The target is a putative phage-associated protein from the Bacillaceae, and the sequence used here may be just one domain of it.

Target sequence: MCAYKALDVADYIVQYCNTTGKKITHLQLQKILYFSEAKYLVNNSNLFDDTISKWRMGPVVERVYHEYKTFGSSNISYVPKRLTFKSDGTIALTSFDPDSIEEKDKKEIEKIVDEYIINSPFTLVQATHDHYPWKKDEALINAGTHGLSYDKSELKDFFKNNPSAFEVK

The site spans helices and loops, with aromatic, hydrophobic and charged side chains. A minibinder of 67 residues meets it with its second and third helices.

Starting design: MTDKEYYKLMLDKYEEFYGTSKSQKETDERYFDFLEPLSKKIHAEGNVALASAIVEFLLPLMHKIRQ

Predicted structure:
């Protein structure tokens, strides 16, 4: 199975929210990426190949963090254009191409976004803190240990054995 | 406590940490450690909006700390 780059999924989520009038913050984006990957994992698939890091604020995909940090705590109002190096050595400013996401996955991502975007940012973070894969490492995370990331096999097993963890209260 | 009173408390604490820490990194770490439990207290009081605003701020703050 072919997984996406998490940044392409993130860009699609932002574009979907922007074009449908849904407000989304960077924190919500990160949590939605986490729940999206978990939903694909329990169906024996991967949405993206990036690792998910364990931060004090819960799961974070670091490449996505670096690209969206410019919005700080504000609503994300656009998908950033990015400088890329072409094969001839020149630099181009490129825009996100939504066709990089297949139609079946667009529909699934949109469904997942709609499920989670209605939750407060506090509730999303708290839910991830209550998940055993994060909670078992809480002391190390709070002590500032670098390099902690989710094991996707463990994440899959956790959500398969605890499907109520998909429900955010 | 009102939102205005919480904002003053948060600003006063930042000033205190900035003035008494040996580095910007230490200031940010102390501020994170102050804000995180404050967000839980505010949420428990029923002020979901303010609690969420603080939590949203903690993400970029954690990035500064990790650099």
């Amino acid at each position: 199975m072919c997984a996406y780059k998490a940044l392409d999924v993130a860009d699609y989520i932002v574009q979907y929210c922007n074009t449908t009038g849904k407000k989304i913050t960077h924190l919500q984006l990160q949590k939605i990426l986490y729940f999206s990957e978990a939903k694909y994992l329990v169906n024996n698939s991967n949405l993206f190949d990036d690792t998910i890091s364990k931060w004090r604020m819960g799961p974070v995909v670091e490449r996505v963090y670096h690209e969206y940090k410019t919005f700080g705590s504000s609503n994300i109002s656009y998908v950033p254009k990015r400088l890329t190096f072409k094969s001839d050595g020149t630099i181009a400013l490129t825009s996100f191409d939504p066709d990089s996401i297949e139609e079946k996955d667009k529909k699934e991502i949109e469904k997942i976004v709609d499920e989670y975007i209605i939750n407060s940012p506090f509730t999303l973070v708290q839910a991830t803190h209550d998940h055993y894969p994060w909670k078992k490492d809480e002391a190390l995370i709070n002590a500032g240990t670098h390099g902690l990331s989710y094991d996707k096999s463990e994440l899959k097993d956790f959500f398969k054995n605890n499907p109520s963890a998909f429900e955010v209260k | 406590m009102t939102d205005k009173e919480y904002y003053k408390l948060m600003l006063d604490k930042y000033e205190e940490f900035y003035g008494t820490s040996k580095s910007q990194k230490e200031t940010d770490e102390r501020y994170f450690d102050f804000l995180e439990p404050l967000s839980k207290k505010i949420h428990a009081e029923g002020n979901v909006a303010l609690a969420s605003a603080i939590v949203e701020f903690l993400l970029p703050l954690m990035h500064k700390i990790r650099q």

Nothing here was measured in a lab: every structure and every effect comes from computation. Each mutant is compared with the parent sequence, meaning the best design up to that point. Changes are always in the binder.

## Mutant 1: S52F+V55Y

On the binder's third helix, Ser52 rests against target Pro121, and Val55 against target Met57, Phe122 and Val125. What happens when both become aromatic?

Prediction: The modelled interaction gets weaker, and no reliable bound arrangement emerges. The rings may be too bulky here, though either could be responsible.

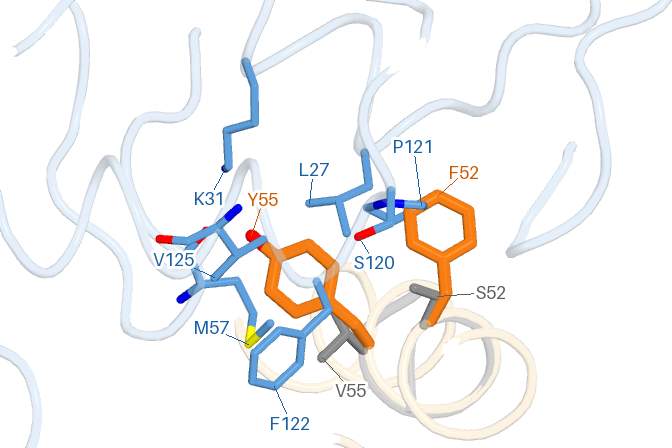
S52F+V55Y laid onto the parent's pose near target Met57, Pro121 and Phe122, with old side chains gray, new ones orange and target residues blue. Dashes in these pictures mark polar contacts in a single prediction; a bond that most other predictions lack is treated as absent in the text.

## Mutant 2: H43F+H63F

Binder His43, on the second helix, touches target Phe122. His63, on the third, touches target Trp55, Tyr65 and Lys69 and hydrogen-bonds to Tyr65. How does phenylalanine fare in both places?

Prediction: The pair is predicted to improve binding greatly, and becomes the parent sequence. Phe43 stays against Phe122, while Phe63 keeps Tyr65 and Lys69 but loses Trp55 and the hydrogen bond. Less polar rings may suit these aromatic neighbours, but the credit cannot be divided.

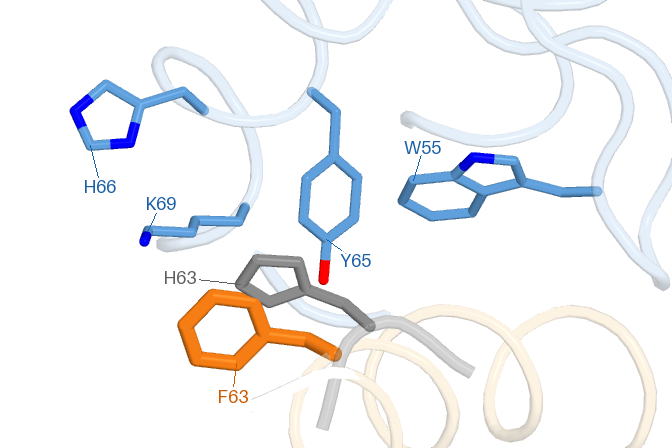
H63F with target Trp55, Tyr65, His66 and Lys69.

## Mutant 3: K40M

Lys40, on the binder's second helix, lies against target Phe122. What follows from an uncharged chain of similar length?

Prediction: The predicted effect is strongly negative, with no dependable placement of the binder. Methionine could also pack against a ring, so packing alone does not explain this. The lysine's charge may matter.

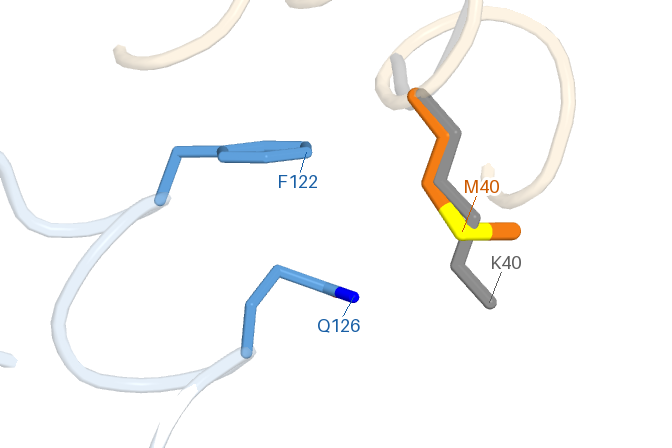
K40M laid onto the parent's pose, beside target Phe122 and Gln126.

## Mutant 4: E36T

Binder Glu36, also on the second helix, forms a salt bridge with target Arg56. What does threonine do in its place?

Prediction: The modelled interaction gets much weaker, and the complex becomes uncertain. Short, neutral threonine cannot form the salt bridge, and its branching is less favorable in a helix. Both may contribute.

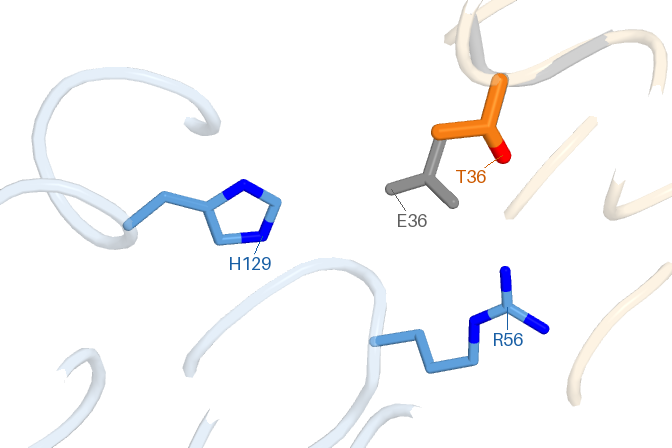
E36T on the parent's pose, with target Arg56 and His129.

## Mutant 5: D33G+S52R

Binder Asp33 also makes a salt bridge to target Arg56. Ser52 now hydrogen-bonds to target Ser120 as well as touching Pro121. How do glycine and arginine compare?

Prediction: Together they are predicted to impair binding severely, leaving no trustworthy pose. Glycine removes a charge partner and can loosen a helix, while arginine may crowd position 52. Either might be enough.

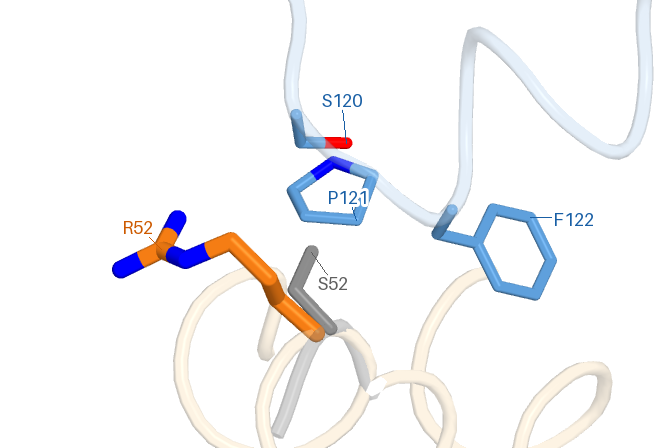
S52R overlaid on the parent's pose, near target Ser120, Pro121 and Phe122.

## Mutant 6: K40D+F63L

Binder Lys40 touches target Phe122, and Phe63 touches target Tyr65 and Lys69. What comes of reversing the charge at one and replacing the ring at the other?

Prediction: The predicted effect is large and negative, and the binder's position is unresolved. A need for lysine at 40 would fit both this and K40M, so the cost of Leu63 itself is unknown.

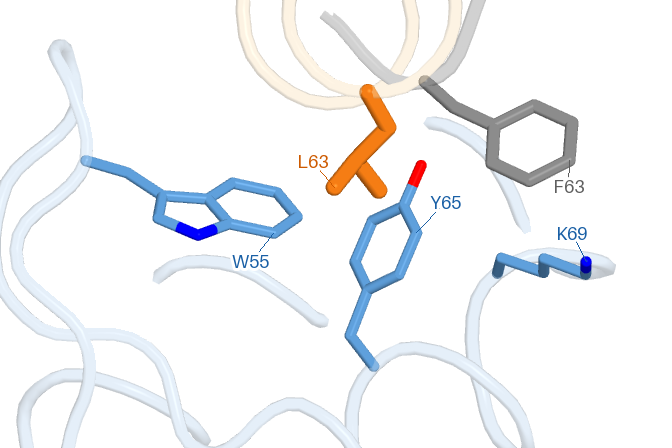
F63L on the parent's pose, with target Trp55, Tyr65 and Lys69.

## Mutant 7: L59F+F63Y

Leu59, on the binder's third helix, sits among target His26, Leu27, Trp55 and Tyr65. One turn along, Phe63 meets target Tyr65 and Lys69. What if the first gains a ring and the second a hydroxyl?

Prediction: The modelled interaction gets stronger, and both changes are carried forward. Phe59 gives up Trp55 but reaches target Gln30, Met57 and Val60. Tyr63 adds target His66 and a hydrogen bond to Lys69. Elsewhere, binder Phe43 gains target Thr123, and Ser52 moves its hydrogen bond from target Ser120 to the Phe122 backbone. Fuller packing, the Lys69 bond or both could explain the gain.

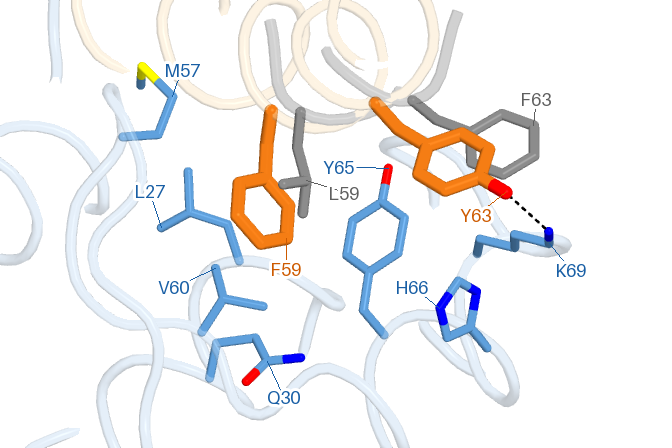
L59F+F63Y among target Leu27, Gln30, Met57, Val60, Tyr65, His66 and Lys69.

## Mutant 8: A51L+S52Q

Binder Ala51 touches target Phe122, whose backbone hydrogen-bonds to binder Ser52. That serine also touches target Pro121. How does the interface respond to longer side chains at both?

Prediction: Predicted binding is badly impaired, and no convincing complex forms. This part of the third helix probably lies too close to the target for one or both.

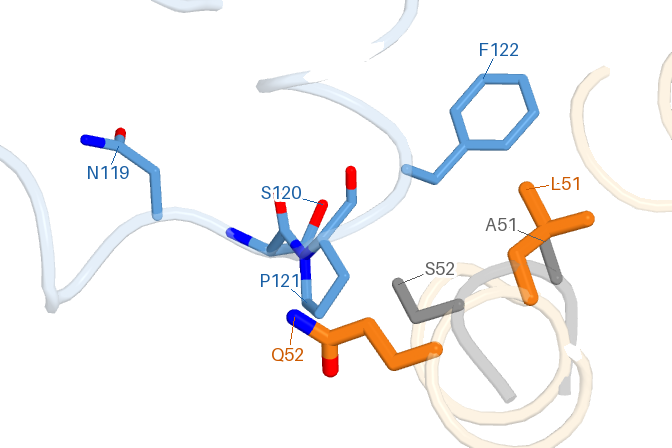
A51L+S52Q laid onto the parent's pose, by target Ser120, Pro121 and Phe122.

## Mutant 9: F43E

Binder Phe43 lies against target Phe122 and Thr123. What is the effect of an acid here?

Prediction: The modelled interaction gets far weaker. Glu43 still touches Phe122 but loses Thr123. The likely cost is trading ring-to-ring packing for a charge beside a nonpolar surface.

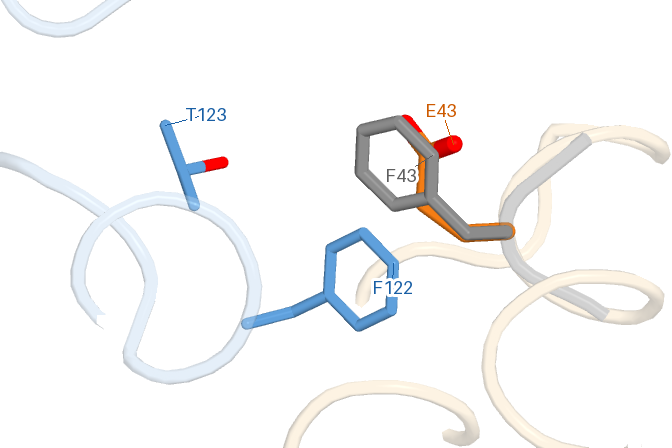
F43E with target Phe122 and Thr123.

## Mutant 10: V55I

Binder Val55 nestles against target Met57, Pro121 and Phe122. What difference does one more carbon make?

Prediction: The predicted effect is negative. Ile55 trades Pro121 for target Val125, while binder Glu56 loses target Leu27 and binder Arg66 loses target His146. The added bulk may nudge the helix out of place, consistent with the earlier mutant containing Tyr55.

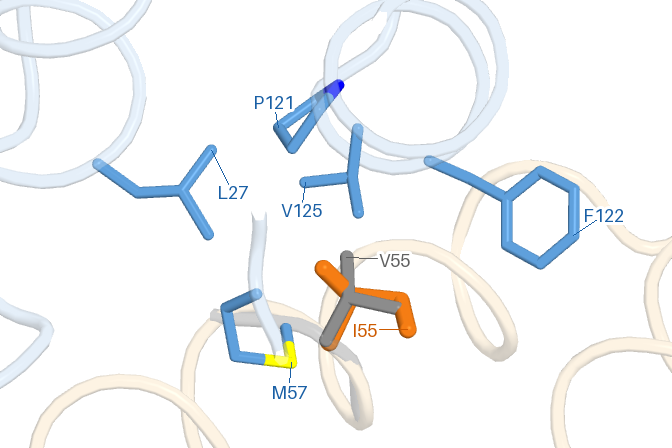
V55I among target Leu27, Met57, Pro121, Phe122 and Val125.

## Mutant 11: E56S

Binder Glu56 hydrogen-bonds to target Thr25 and lies along Thr25, Leu27 and Pro121. How does a small polar residue compare?

Prediction: Serine is predicted to impair binding greatly. It only grazes target Leu27, Ser73 and Pro121, and seems too short to reach Thr25. New backbone hydrogen bonds from binder Phe59 and Pro60 to target Tyr65 do not make up the loss.

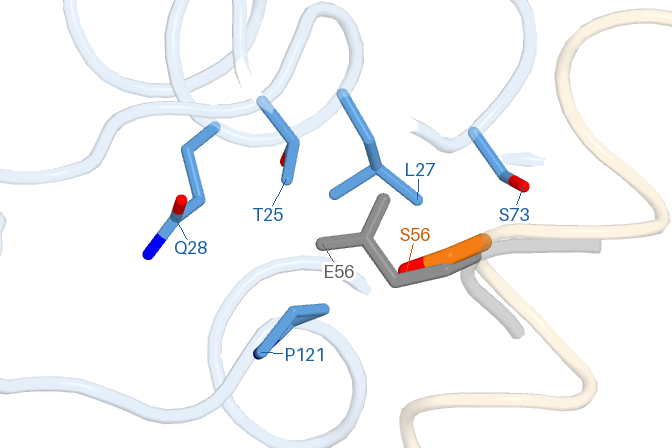
E56S with target Thr25, Leu27, Ser73 and Pro121.

## Mutant 12: S52W

Binder Ser52 touches target Pro121 and hydrogen-bonds to the Phe122 backbone. What does tryptophan do here?

Prediction: The modelled interaction gets much weaker, with no settled binding mode. This change comes alone, so it gives more direct support to the idea that position 52 has little room.

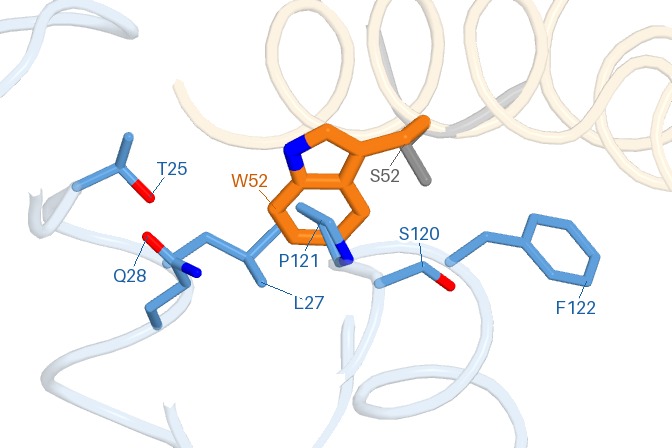
S52W overlaid on the parent's pose, near target Ser120, Pro121 and Phe122.

## Mutant 13: S52D

Binder Ser52 still sits by target Pro121, bonded to the Phe122 backbone. What does aspartate do here?

Prediction: The predicted effect is positive, and Asp52 joins the parent sequence. It keeps both contacts and adds packing and a hydrogen bond with target Ser120. Binder Met62 also gains target Met57. A short carboxylate suits the start of a target helix, where backbone NH groups are exposed, and that probably explains the gain.

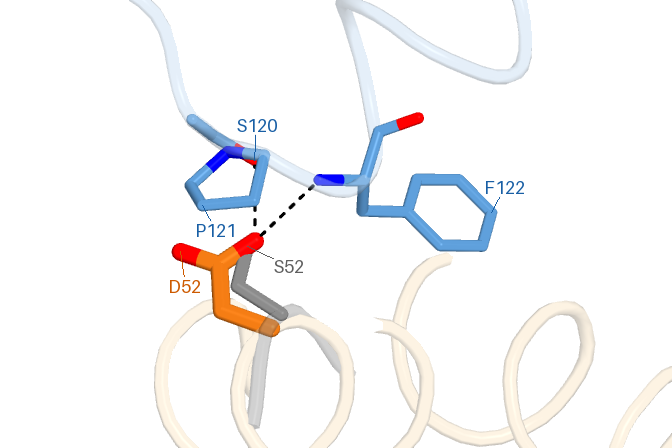
S52D with target Ser120, Pro121 and Phe122.

## Mutant 14: S39L+E56T

Ser39, on the binder's second helix, touches target Phe122. Binder Glu56 bonds to target Thr25 and touches Leu27 and Pro121. How do leucine and threonine fare?

Prediction: The pair is predicted to impair binding sharply, and no credible pose remains. Threonine, like serine, probably lacks the reach needed at 56. Leu39 might add crowding, but its own effect is unknown.

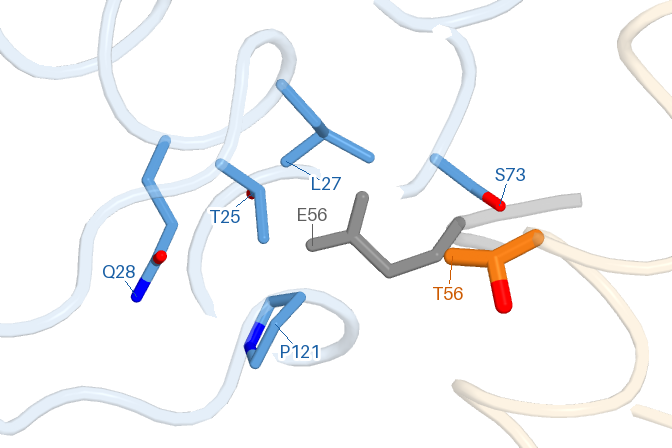
E56T on the parent's pose, near target Thr25, Leu27 and Pro121.

## Mutant 15: D52E+R66L

Binder Asp52 touches target Pro121 and hydrogen-bonds to Ser120 and the Phe122 backbone. Arg66, near the binder's end, rests on target Trp55. What follows from lengthening the acid and swapping arginine for leucine?

Prediction: The modelled interaction weakens greatly, and the binder cannot be placed reliably. Glutamate may overshoot the hydrogen-bond partners, and leucine cannot offer the tryptophan ring a positive charge. The two effects cannot be separated.

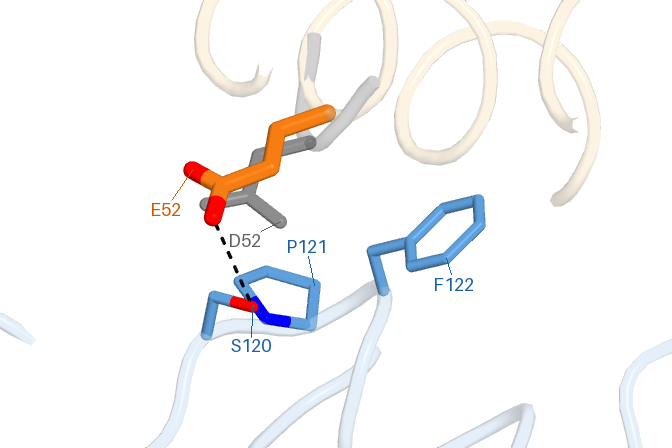
D52E with target Ser120, Pro121 and Phe122.

## Mutant 16: F59L

Binder Phe59 contacts target His26, Leu27, Gln30, Met57, Val60 and Tyr65. What happens when the original leucine returns?

Prediction: The modelled interaction is essentially unchanged, and the parent sequence keeps Phe59. Leucine loses Gln30 and Val60 but picks up target Trp55, and binder Arg66 forms a salt bridge with target Glu62. The pocket seems to accept either hydrophobic residue. This hints that Tyr63 mattered more in mutant 7, although the background has since changed.

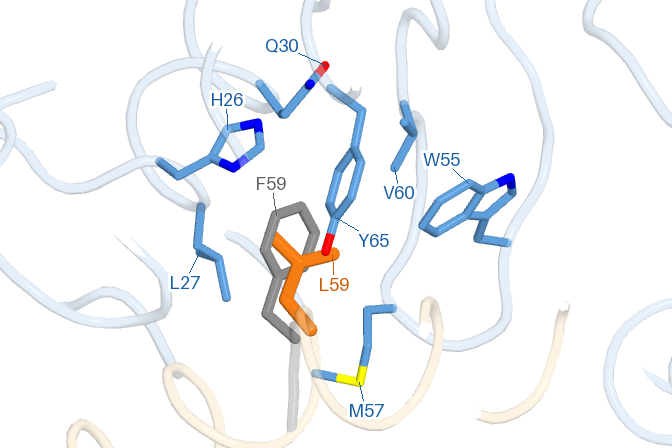
F59L among target His26, Leu27, Gln30, Trp55, Met57, Val60 and Tyr65.

## Mutant 17: M62D

Met62, on the binder's third helix, lies along the target loop of Trp55, Arg56 and Met57. How does a short acid compare?

Prediction: Aspartate is predicted to improve binding, and it enters the parent sequence. It keeps those contacts and adds hydrogen bonds to the backbone of target Arg56 and Met57. Binder Phe59 also gains target Trp55, and the backbone of binder Glu56 bonds to target Ser73. The loop probably offers NH groups that a carboxylate can use better than methionine can.

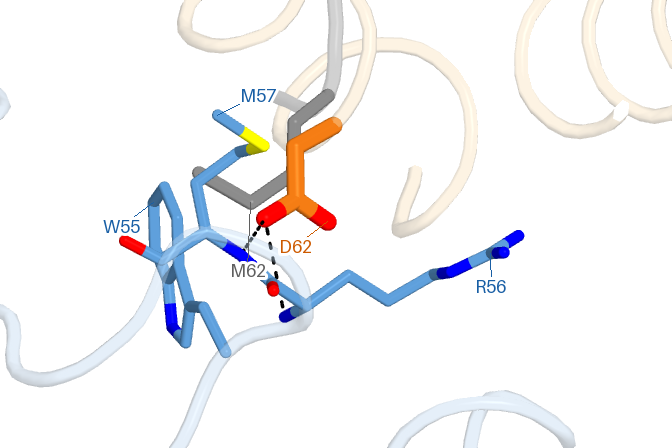
M62D with target Trp55, Arg56 and Met57.

## Mutant 18: Y63H

Binder Tyr63 touches target Trp55, Tyr65, His66 and Lys69, with a hydrogen bond to the lysine. What happens when the original histidine returns?

Prediction: The predicted effect is about neutral, so Tyr63 stays. Histidine keeps only Trp55 and Tyr65, which suggests that a ring against these aromatics is enough and that the Lys69 bond is dispensable in this background.

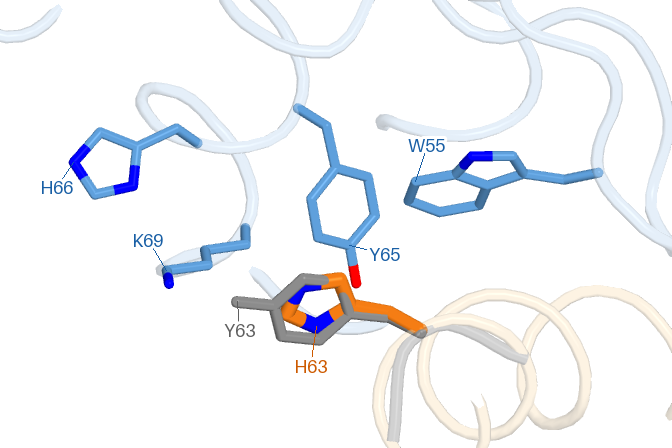
Y63H with target Trp55, Tyr65, His66 and Lys69.

## What the target wants

The best design overall is mutant 17, which differs from the start by H43F+S52D+L59F+M62D+H63Y. Its interface is modelled with confidence, and it is predicted to bind far better than the starting design.

Final sequence: MTDKEYYKLMLDKYEEFYGTSKSQKETDERYFDFLEPLSKKIFAEGNVALADAIVEFLFPLDYKIRQ

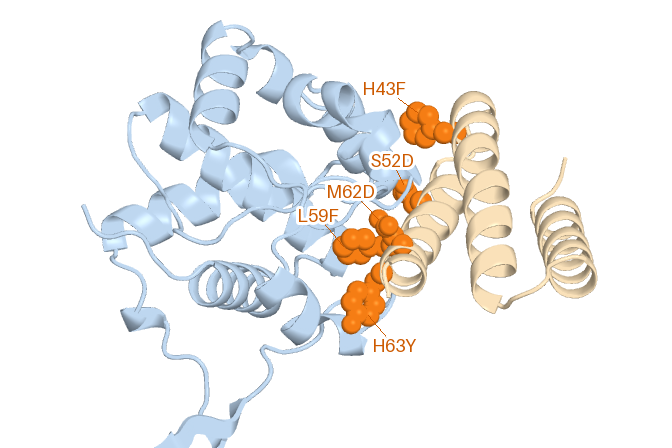
The whole final complex, with the target pale blue, the binder pale orange and the side chains that differ from the start as orange spheres.

The predictions favor short acids where the target offers its backbone: binder Asp52 at target Ser120 and Phe122, and binder Asp62 at target Arg56 and Met57. They also favor keeping binder Glu56 to reach target Thr25, and binder Glu36 to pair with target Arg56. Binder Asp33 shares that arginine and binder Arg66 rests on target Trp55, but neither was changed alone.

Around target Phe122, the favored binder residues are phenylalanine at 43, lysine at 40 and a compact valine at 55. Further along the third helix, position 59 takes phenylalanine or leucine, and position 63 takes a ring, with tyrosine and histidine about equal.

The predictions argue against bulk at binder positions 52 and 55, an acid at 43, short side chains at 36 or 56, and replacing Lys40. Mutants that enlarged Ser39 or Ala51 also fared poorly, though each carried a second change that could account for it.